# Shaping a minibinder against a putative Se/S carrier domain

The target was a putative Se/S carrier protein-like domain-containing protein from Youngiibacter, possibly just one domain of it: MEIYLITFKNTQDAMKAEAEYKSENVIFSVYPTPPMILGSCGLSLRLTDEEYFKKGKRLLEKISYKAVYRFTVNGIMKVEHENTL

The starting design was a minibinder of 92 residues: SPIIEAGMELVRGASPENILENILSLLYMMYKQGEPYTEERWREIMRIAERKGMRSAAKQRRLVRAMERYPGVSPEALRAARERLRELEAAQ

Co-folded model of the target and the binder:
Amino acid sequence: MEIYLITFKNTQDAMKAEAEYKSENVIFSVYPTPPMILGSCGLSLRLTDEEYFKKGKRLLEKISYKAVYRFTVNGIMKVEHENTL
Amino acid sequence: SPIIEAGMELVRGASPENILENILSLLYMMYKQGEPYTEERWREIMRIAERKGMRSAAKQRRLVRAMERYPGVSPEALRAARERLRELEAAQ
Repeated sequence: MEIYLITFKNTQDAMKAEAEYKSENVIFSVYPTPPMILGSCGLSLRLTDEEYFKKGKRLLEKISYKAVYRFTVNGIMKVEHENTL
Repeated sequence: SPIIEAGMELVRGASPENILENILSLLYMMYKQGEPYTEERWREIMRIAERKGMRSAAKQRRLVRAMERYPGVSPEALRAARERLRELEAAQ
């Protein structure tokens, strides 16, 4: 049910992240970035919650991303930010 | 394709700062979907880009280089994109 969307500042970062996630056999899709998510390029990675917590979250340290959003029936929530300490 | 239509809406709604990146993202999504990048699609996208102020030879060159890399870009679209690049280079 729940979807996690990894967003990027530019297309090059998105393509590098796609390659990294594919090499690690993460189940994901390339997805158009929703227009309400400002400051990101139009290319995002979409994962189920299961796949995000199994593999996707850990691999965030290997890529350049802008933010991660969780989509639920109740709305959208930013759950990761590149500068998180 | 719903994904390509969503990508077109991102191009239509792009800021002047984001228009090139949104076009590049759309081109990649069309490649992933196997959607041909036709001369008609090129004209629609470039009309939008021109209205948003994308008249830089440097930005047009980045677009041409991306079009050259992706299978599925029609020869007509690539030729038109290269012609626009030459026009921008001559003017700048």

Let's begin with the site. On the target, T11, M15, E18 and K22 lay in helices, and V30, Y31, P32 and L43 in strands. Loops supplied N10, T33, P35 and the stretch from L38 to G42. The binder laid its first helix over target P32 and its second across target T11, M15, E18 and L43.

All structures and binding outcomes here were estimated by computation, and none was measured. Each step mutated the best design so far, which we'll call the template, and was compared with it.

## G7→A

With G7→A, in the binder's first helix, the modelled interface improved. Glycine had made no steady contact, and alanine only grazed target P32. So light a touch explained little, but alanine favors helices more than glycine does and may have steadied this one. The mutation joined the template.

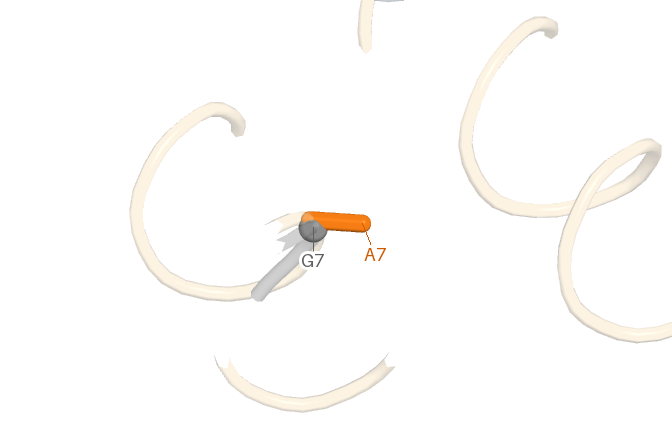
G7→A, with the old side chain in gray and the new in orange; target residues, blue in the close-ups, are too distant to be drawn here. These views use one predicted model apiece and draw its polar contacts as dashes; the description keeps to bonds found in a majority of the models.

## Y28→A

Y28→A, in the second helix, was predicted to be strongly deleterious. The tyrosine had packed against target M15, E18 and L43 and hydrogen-bonded to E18. With alanine, the binder could not be placed reliably, presumably because a methyl group could supply neither the broad surface nor the hydroxyl. Tyrosine stayed.

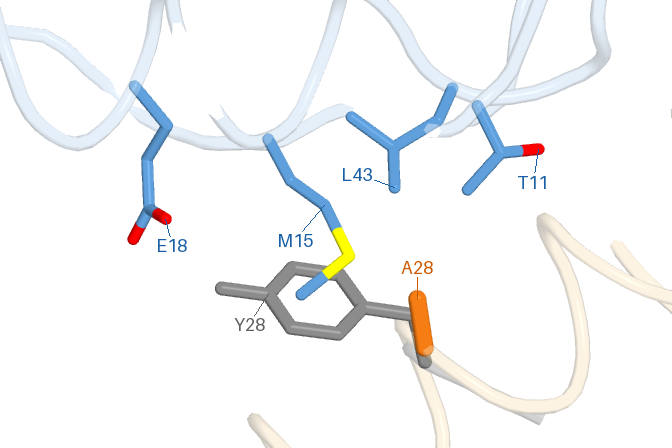
Y28→A beside target T11, M15, E18 and L43.

## N22→T

Predicted binding was essentially unchanged by N22→T, also in the second helix. Asparagine had hydrogen-bonded to the backbone of target S40, whereas threonine merely brushed that residue. The bond therefore seemed to be worth little, as often happens where water can take a partner's place. The template kept asparagine.

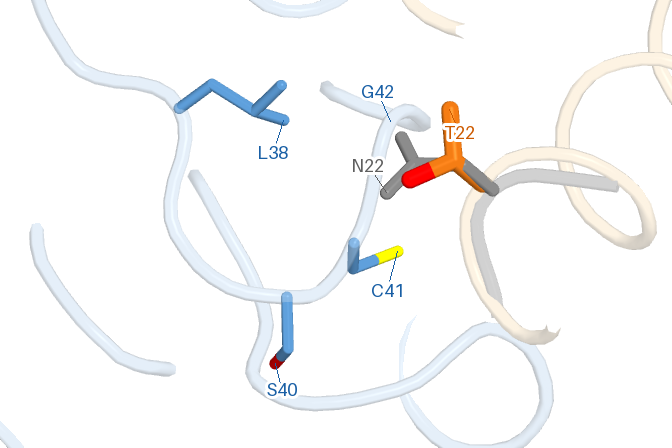
N22→T beside target L38, S40, C41 and G42.

## Y70→M

The modelled interface improved greatly with Y70→M, in a binder loop. Tyrosine had just reached target M15, and methionine just reached target T11. The larger changes came elsewhere: binder L10 gained packing against target L38, binder E21 against target T11, and binder P71 against target M15. Perhaps trading a rigid ring for a flexible chain let the binder settle more closely. Methionine was carried forward.

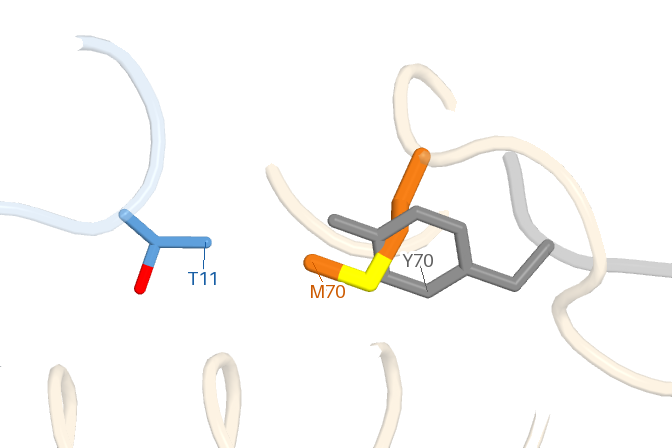
Y70→M near target T11, with the old binder laid onto the new pose.

## I3→L and L10→A

Together, I3→L and L10→A in the first helix reduced predicted binding. Leucine at position 3 kept isoleucine's contact with target P32 and added Y31. At position 10, leucine had covered target P32, T33, P35, L38 and G42, but alanine only skimmed T33. Binder N18 also lost its hydrogen bond to the target G39 backbone, and binder N18 and E21 both lost their packing on target S40.

Shrinking L10 looked the likelier cause, though the pairing left that unproven. Neither mutation was kept.

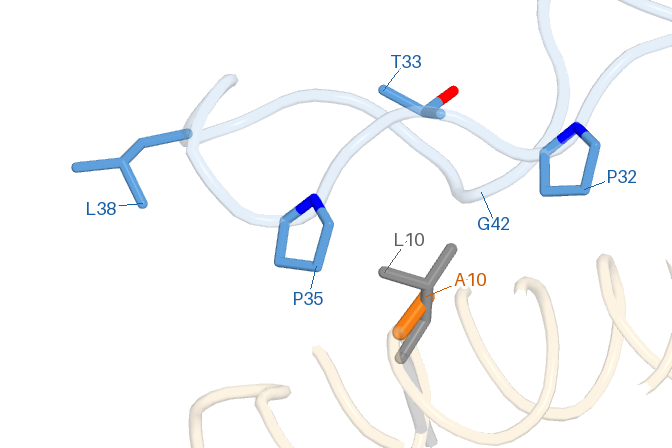
L10→A beside target P32, T33, P35, L38 and G42.

## E21→N

E21→N, in the second helix, made the modelled interface deteriorate. Glutamate had packed against target N10, T11, S40 and C41 and hydrogen-bonded to both the side chain and backbone of T11. Asparagine retained backbone bonding but lost the bond to the threonine side chain, along with the packing on T11 and S40.

Binder M70 gained target M15, but binder L10 let go of target L38, and binder N18 of target G39 and S40. The shorter, neutral side chain apparently could not sustain the network, so glutamate remained.

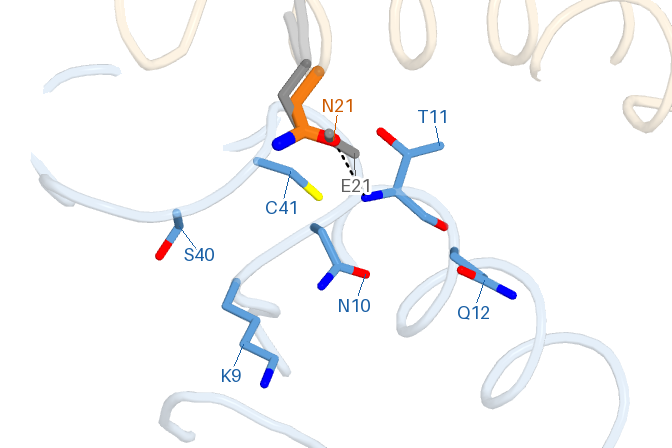
E21→N among target K9, N10, T11, Q12, S40 and C41.

## E21→P

For E21→P, predicted binding was sharply reduced, and no dependable pose emerged. Proline has no carboxylate to reproduce glutamate's bonds to target T11. It also lacks a backbone NH and can distort a helix, which may explain why it fared worse than asparagine. It was discarded.

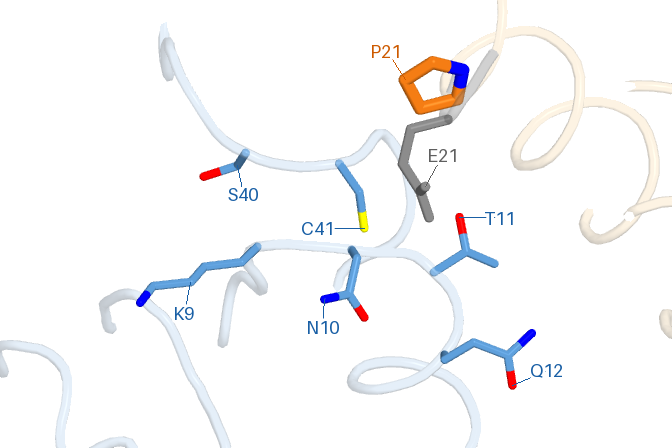
E21→P among target K9, N10, T11, Q12, S40 and C41.

## N22→L

N22→L was predicted to be beneficial. Leucine gave up asparagine's hydrogen bond to the target S40 backbone and packed against target L38, which binder L10 ceased to contact. Remember that threonine had lost the same bond at no evident cost. The gain plausibly came from a nonpolar side chain long enough to reach the target's leucine. This became the template.

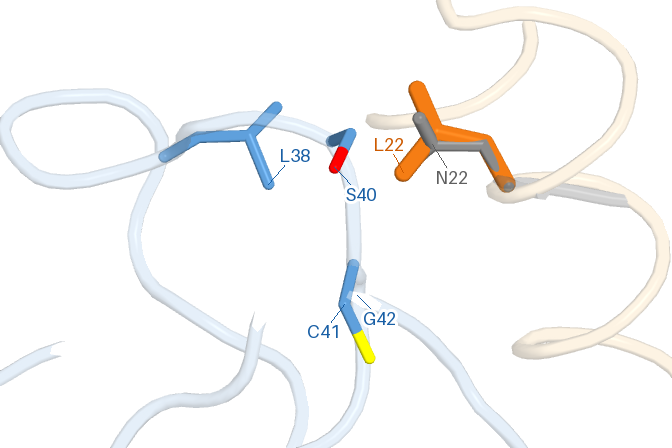
N22→L beside target L38, S40, C41 and G42.

## A7→P and L22→M

The modelled interface deteriorated badly under A7→P and L22→M. Notice that both residues made more contact: proline packed on target P32, which alanine had only grazed, and methionine added target S40 and C41 to L38. Binder L24 also reached target T11.

However, binder L10 lost target P35, binder E21 lost target S40, and binder P71 lost target M15. A proline within the first helix could have bent it and shifted the fit, although methionine could not be cleared of blame. Both were dropped.

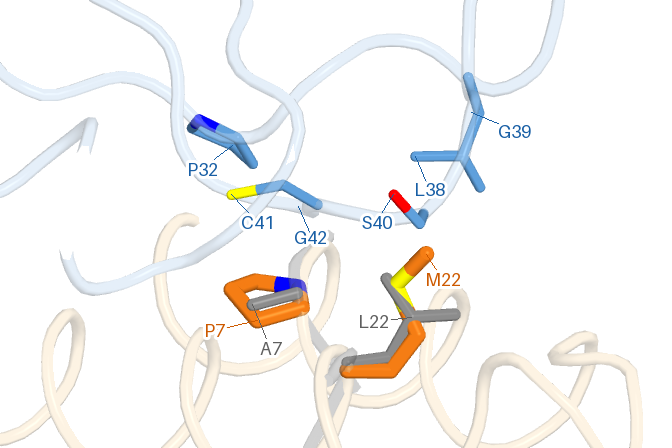
L22→M and A7→P with target P32, L38, G39, S40, C41 and G42.

## K32→E

Reversing a charge in the second helix with K32→E was predicted to be severely deleterious. Lysine had formed a salt bridge with target E18, despite lying near the positive target K22. The glutamate variant had no trustworthy pose. Repulsion from target E18 probably outweighed any attraction to target K22, and lysine was retained.

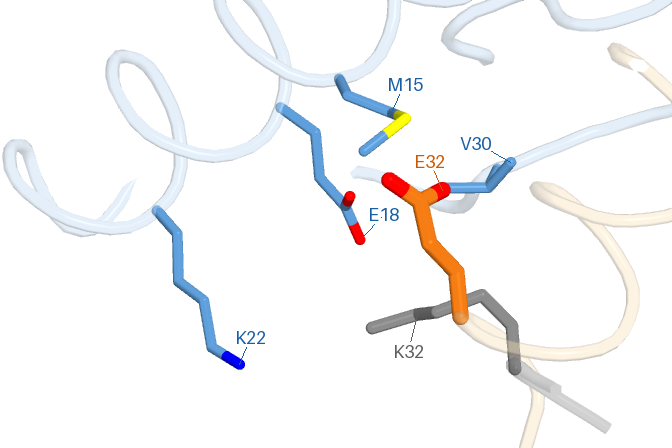
K32→E near target M15, E18, K22 and V30, with the variant laid onto the earlier design's pose.

## L27→I

L27→I was predicted to be neutral. Although this position lay in the second helix, neither side chain held a steady contact with the target, and swapping similar nonpolar residues there seemed to matter little. The template stood.

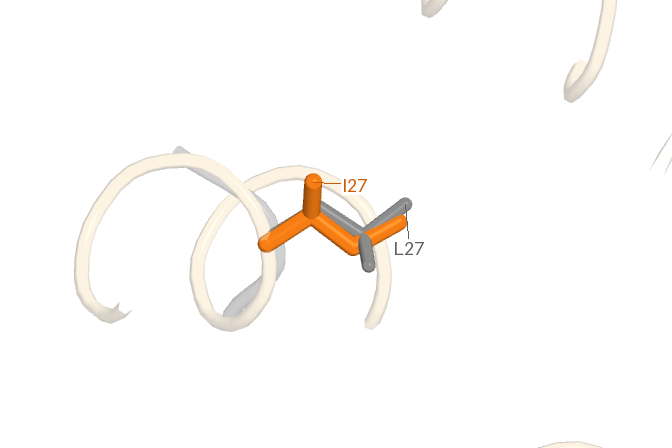
L27→I, with no target residue near enough to be drawn.

## K32→R

After K32→R, predicted binding stayed about the same. Arginine preserved the salt bridge to target E18, and the close approach to target K22 disappeared without a clear benefit. Either positive side chain appeared to serve, and the template kept lysine.

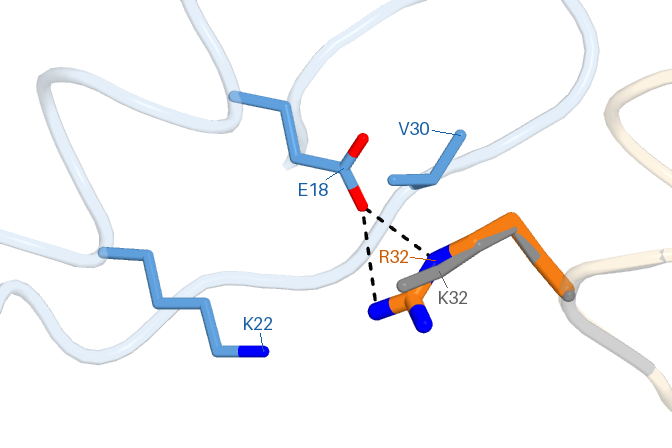
K32→R beside target E18, K22 and V30.

## K32→A

K32→A reduced predicted binding, though less than glutamate had. The salt bridge was gone, and alanine made only glancing contact with target E18 and V30. The series now suggested a simple ordering opposite target E18: positive was best, uncharged poorer and negative poorest. Alanine was not adopted.

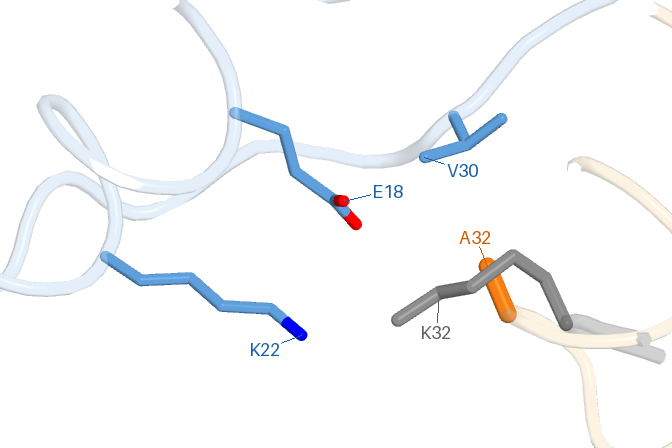
K32→A beside target E18, K22 and V30.

## I3→M

The modelled interface held level with I3→M. Methionine kept isoleucine's packing on target P32 and extended to Y31, as leucine had done. Reaching that tyrosine apparently bought little, and this end of the first helix seemed tolerant of another nonpolar residue. Isoleucine stayed.

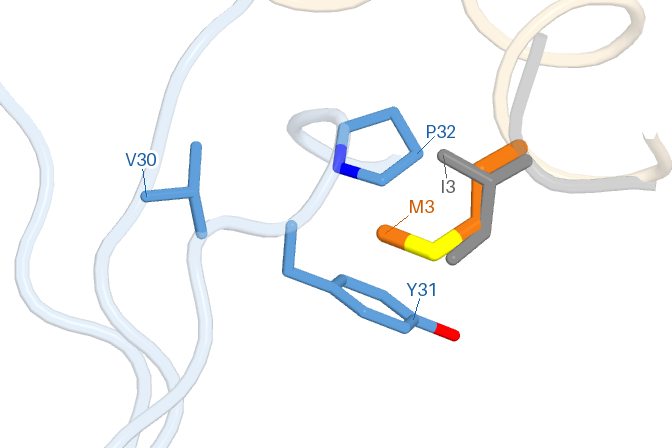
I3→M beside target V30, Y31 and P32.

## Y28→L

With Y28→L, predicted binding fell steeply. As with alanine, no reliable pose replaced the one in which tyrosine had met target M15, E18 and L43. A sizeable nonpolar side chain was seemingly not enough. The ring, its hydrogen bond to target E18, or both may have been needed, and the template was left alone.

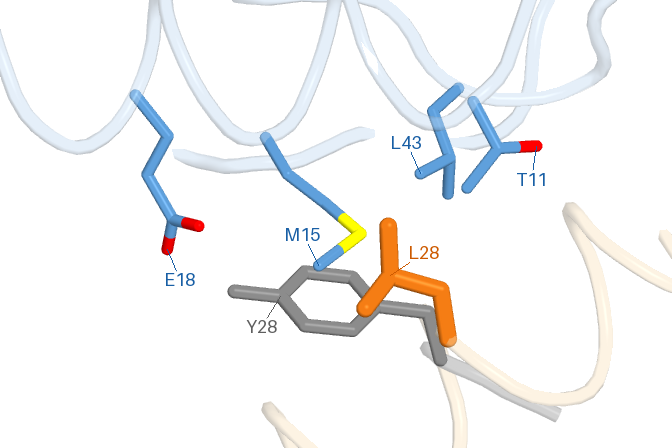
Y28→L near target T11, M15, E18 and L43, with the variant laid onto the earlier design's pose.

## L20→H and I45→V

Predicted binding was improved by L20→H in the second helix together with I45→V in the third. Neither position contacted the target steadily, before or after, but binder L24 gained packing against target T11. A small adjustment of the binder's helices was possible, yet the contacts did not settle the cause or which mutation mattered. Both were kept.

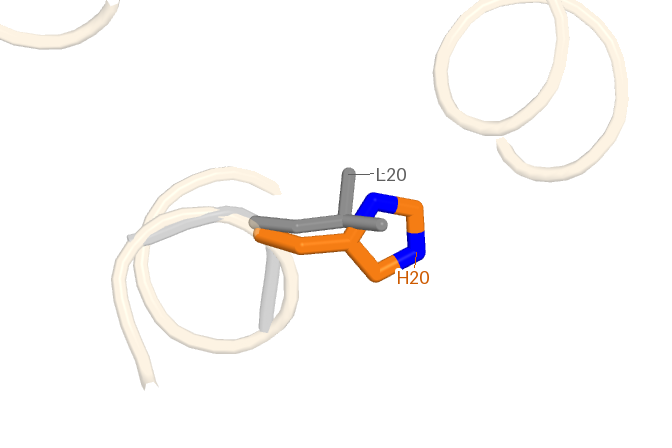
L20→H, with no target residue close enough to be drawn.

## The resulting design

That variant was the best overall. It carried G7→A, L20→H, N22→L, I45→V and Y70→M, and its modelled interface was confident and far better than the starting one.

Its sequence was: SPIIEAAMELVRGASPENIHELILSLLYMMYKQGEPYTEERWREVMRIAERKGMRSAAKQRRLVRAMERMPGVSPEALRAARERLRELEAAQ

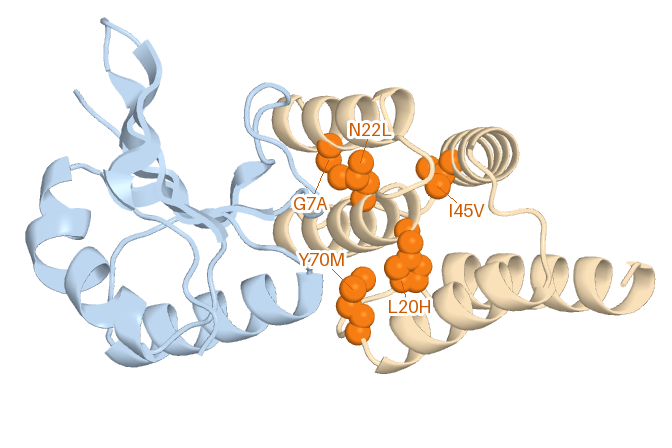
The whole final complex, with the target pale blue, the binder pale orange and side chains that differ from the start as orange spheres.

## What this target wants from a binder

So what did the predictions favor? At the center was the binder's second helix: a tyrosine at 28 against target M15, E18 and L43, a lysine or arginine at 32 facing target E18, and a glutamate at 21 bonding to target T11. Binder S25 added hydrogen bonds to target T11 and G42, and binder M29 covered the target's strands, though neither was varied.

Around that center, the predictions favored nonpolar side chains: leucine at binder position 22 against target L38, alanine over glycine at 7, and methionine over tyrosine at 70, which ended up beside binder P71 on target M15. Position 3 accepted isoleucine or methionine over target P32, and leucine at 10 was probably worth keeping.

The predictions argued against replacing binder Y28 with a smaller aliphatic residue, shortening binder E21, and removing or reversing the positive charge at 32. Proline in the contacting helices also looked best avoided, on clearer evidence at 21 than at 7.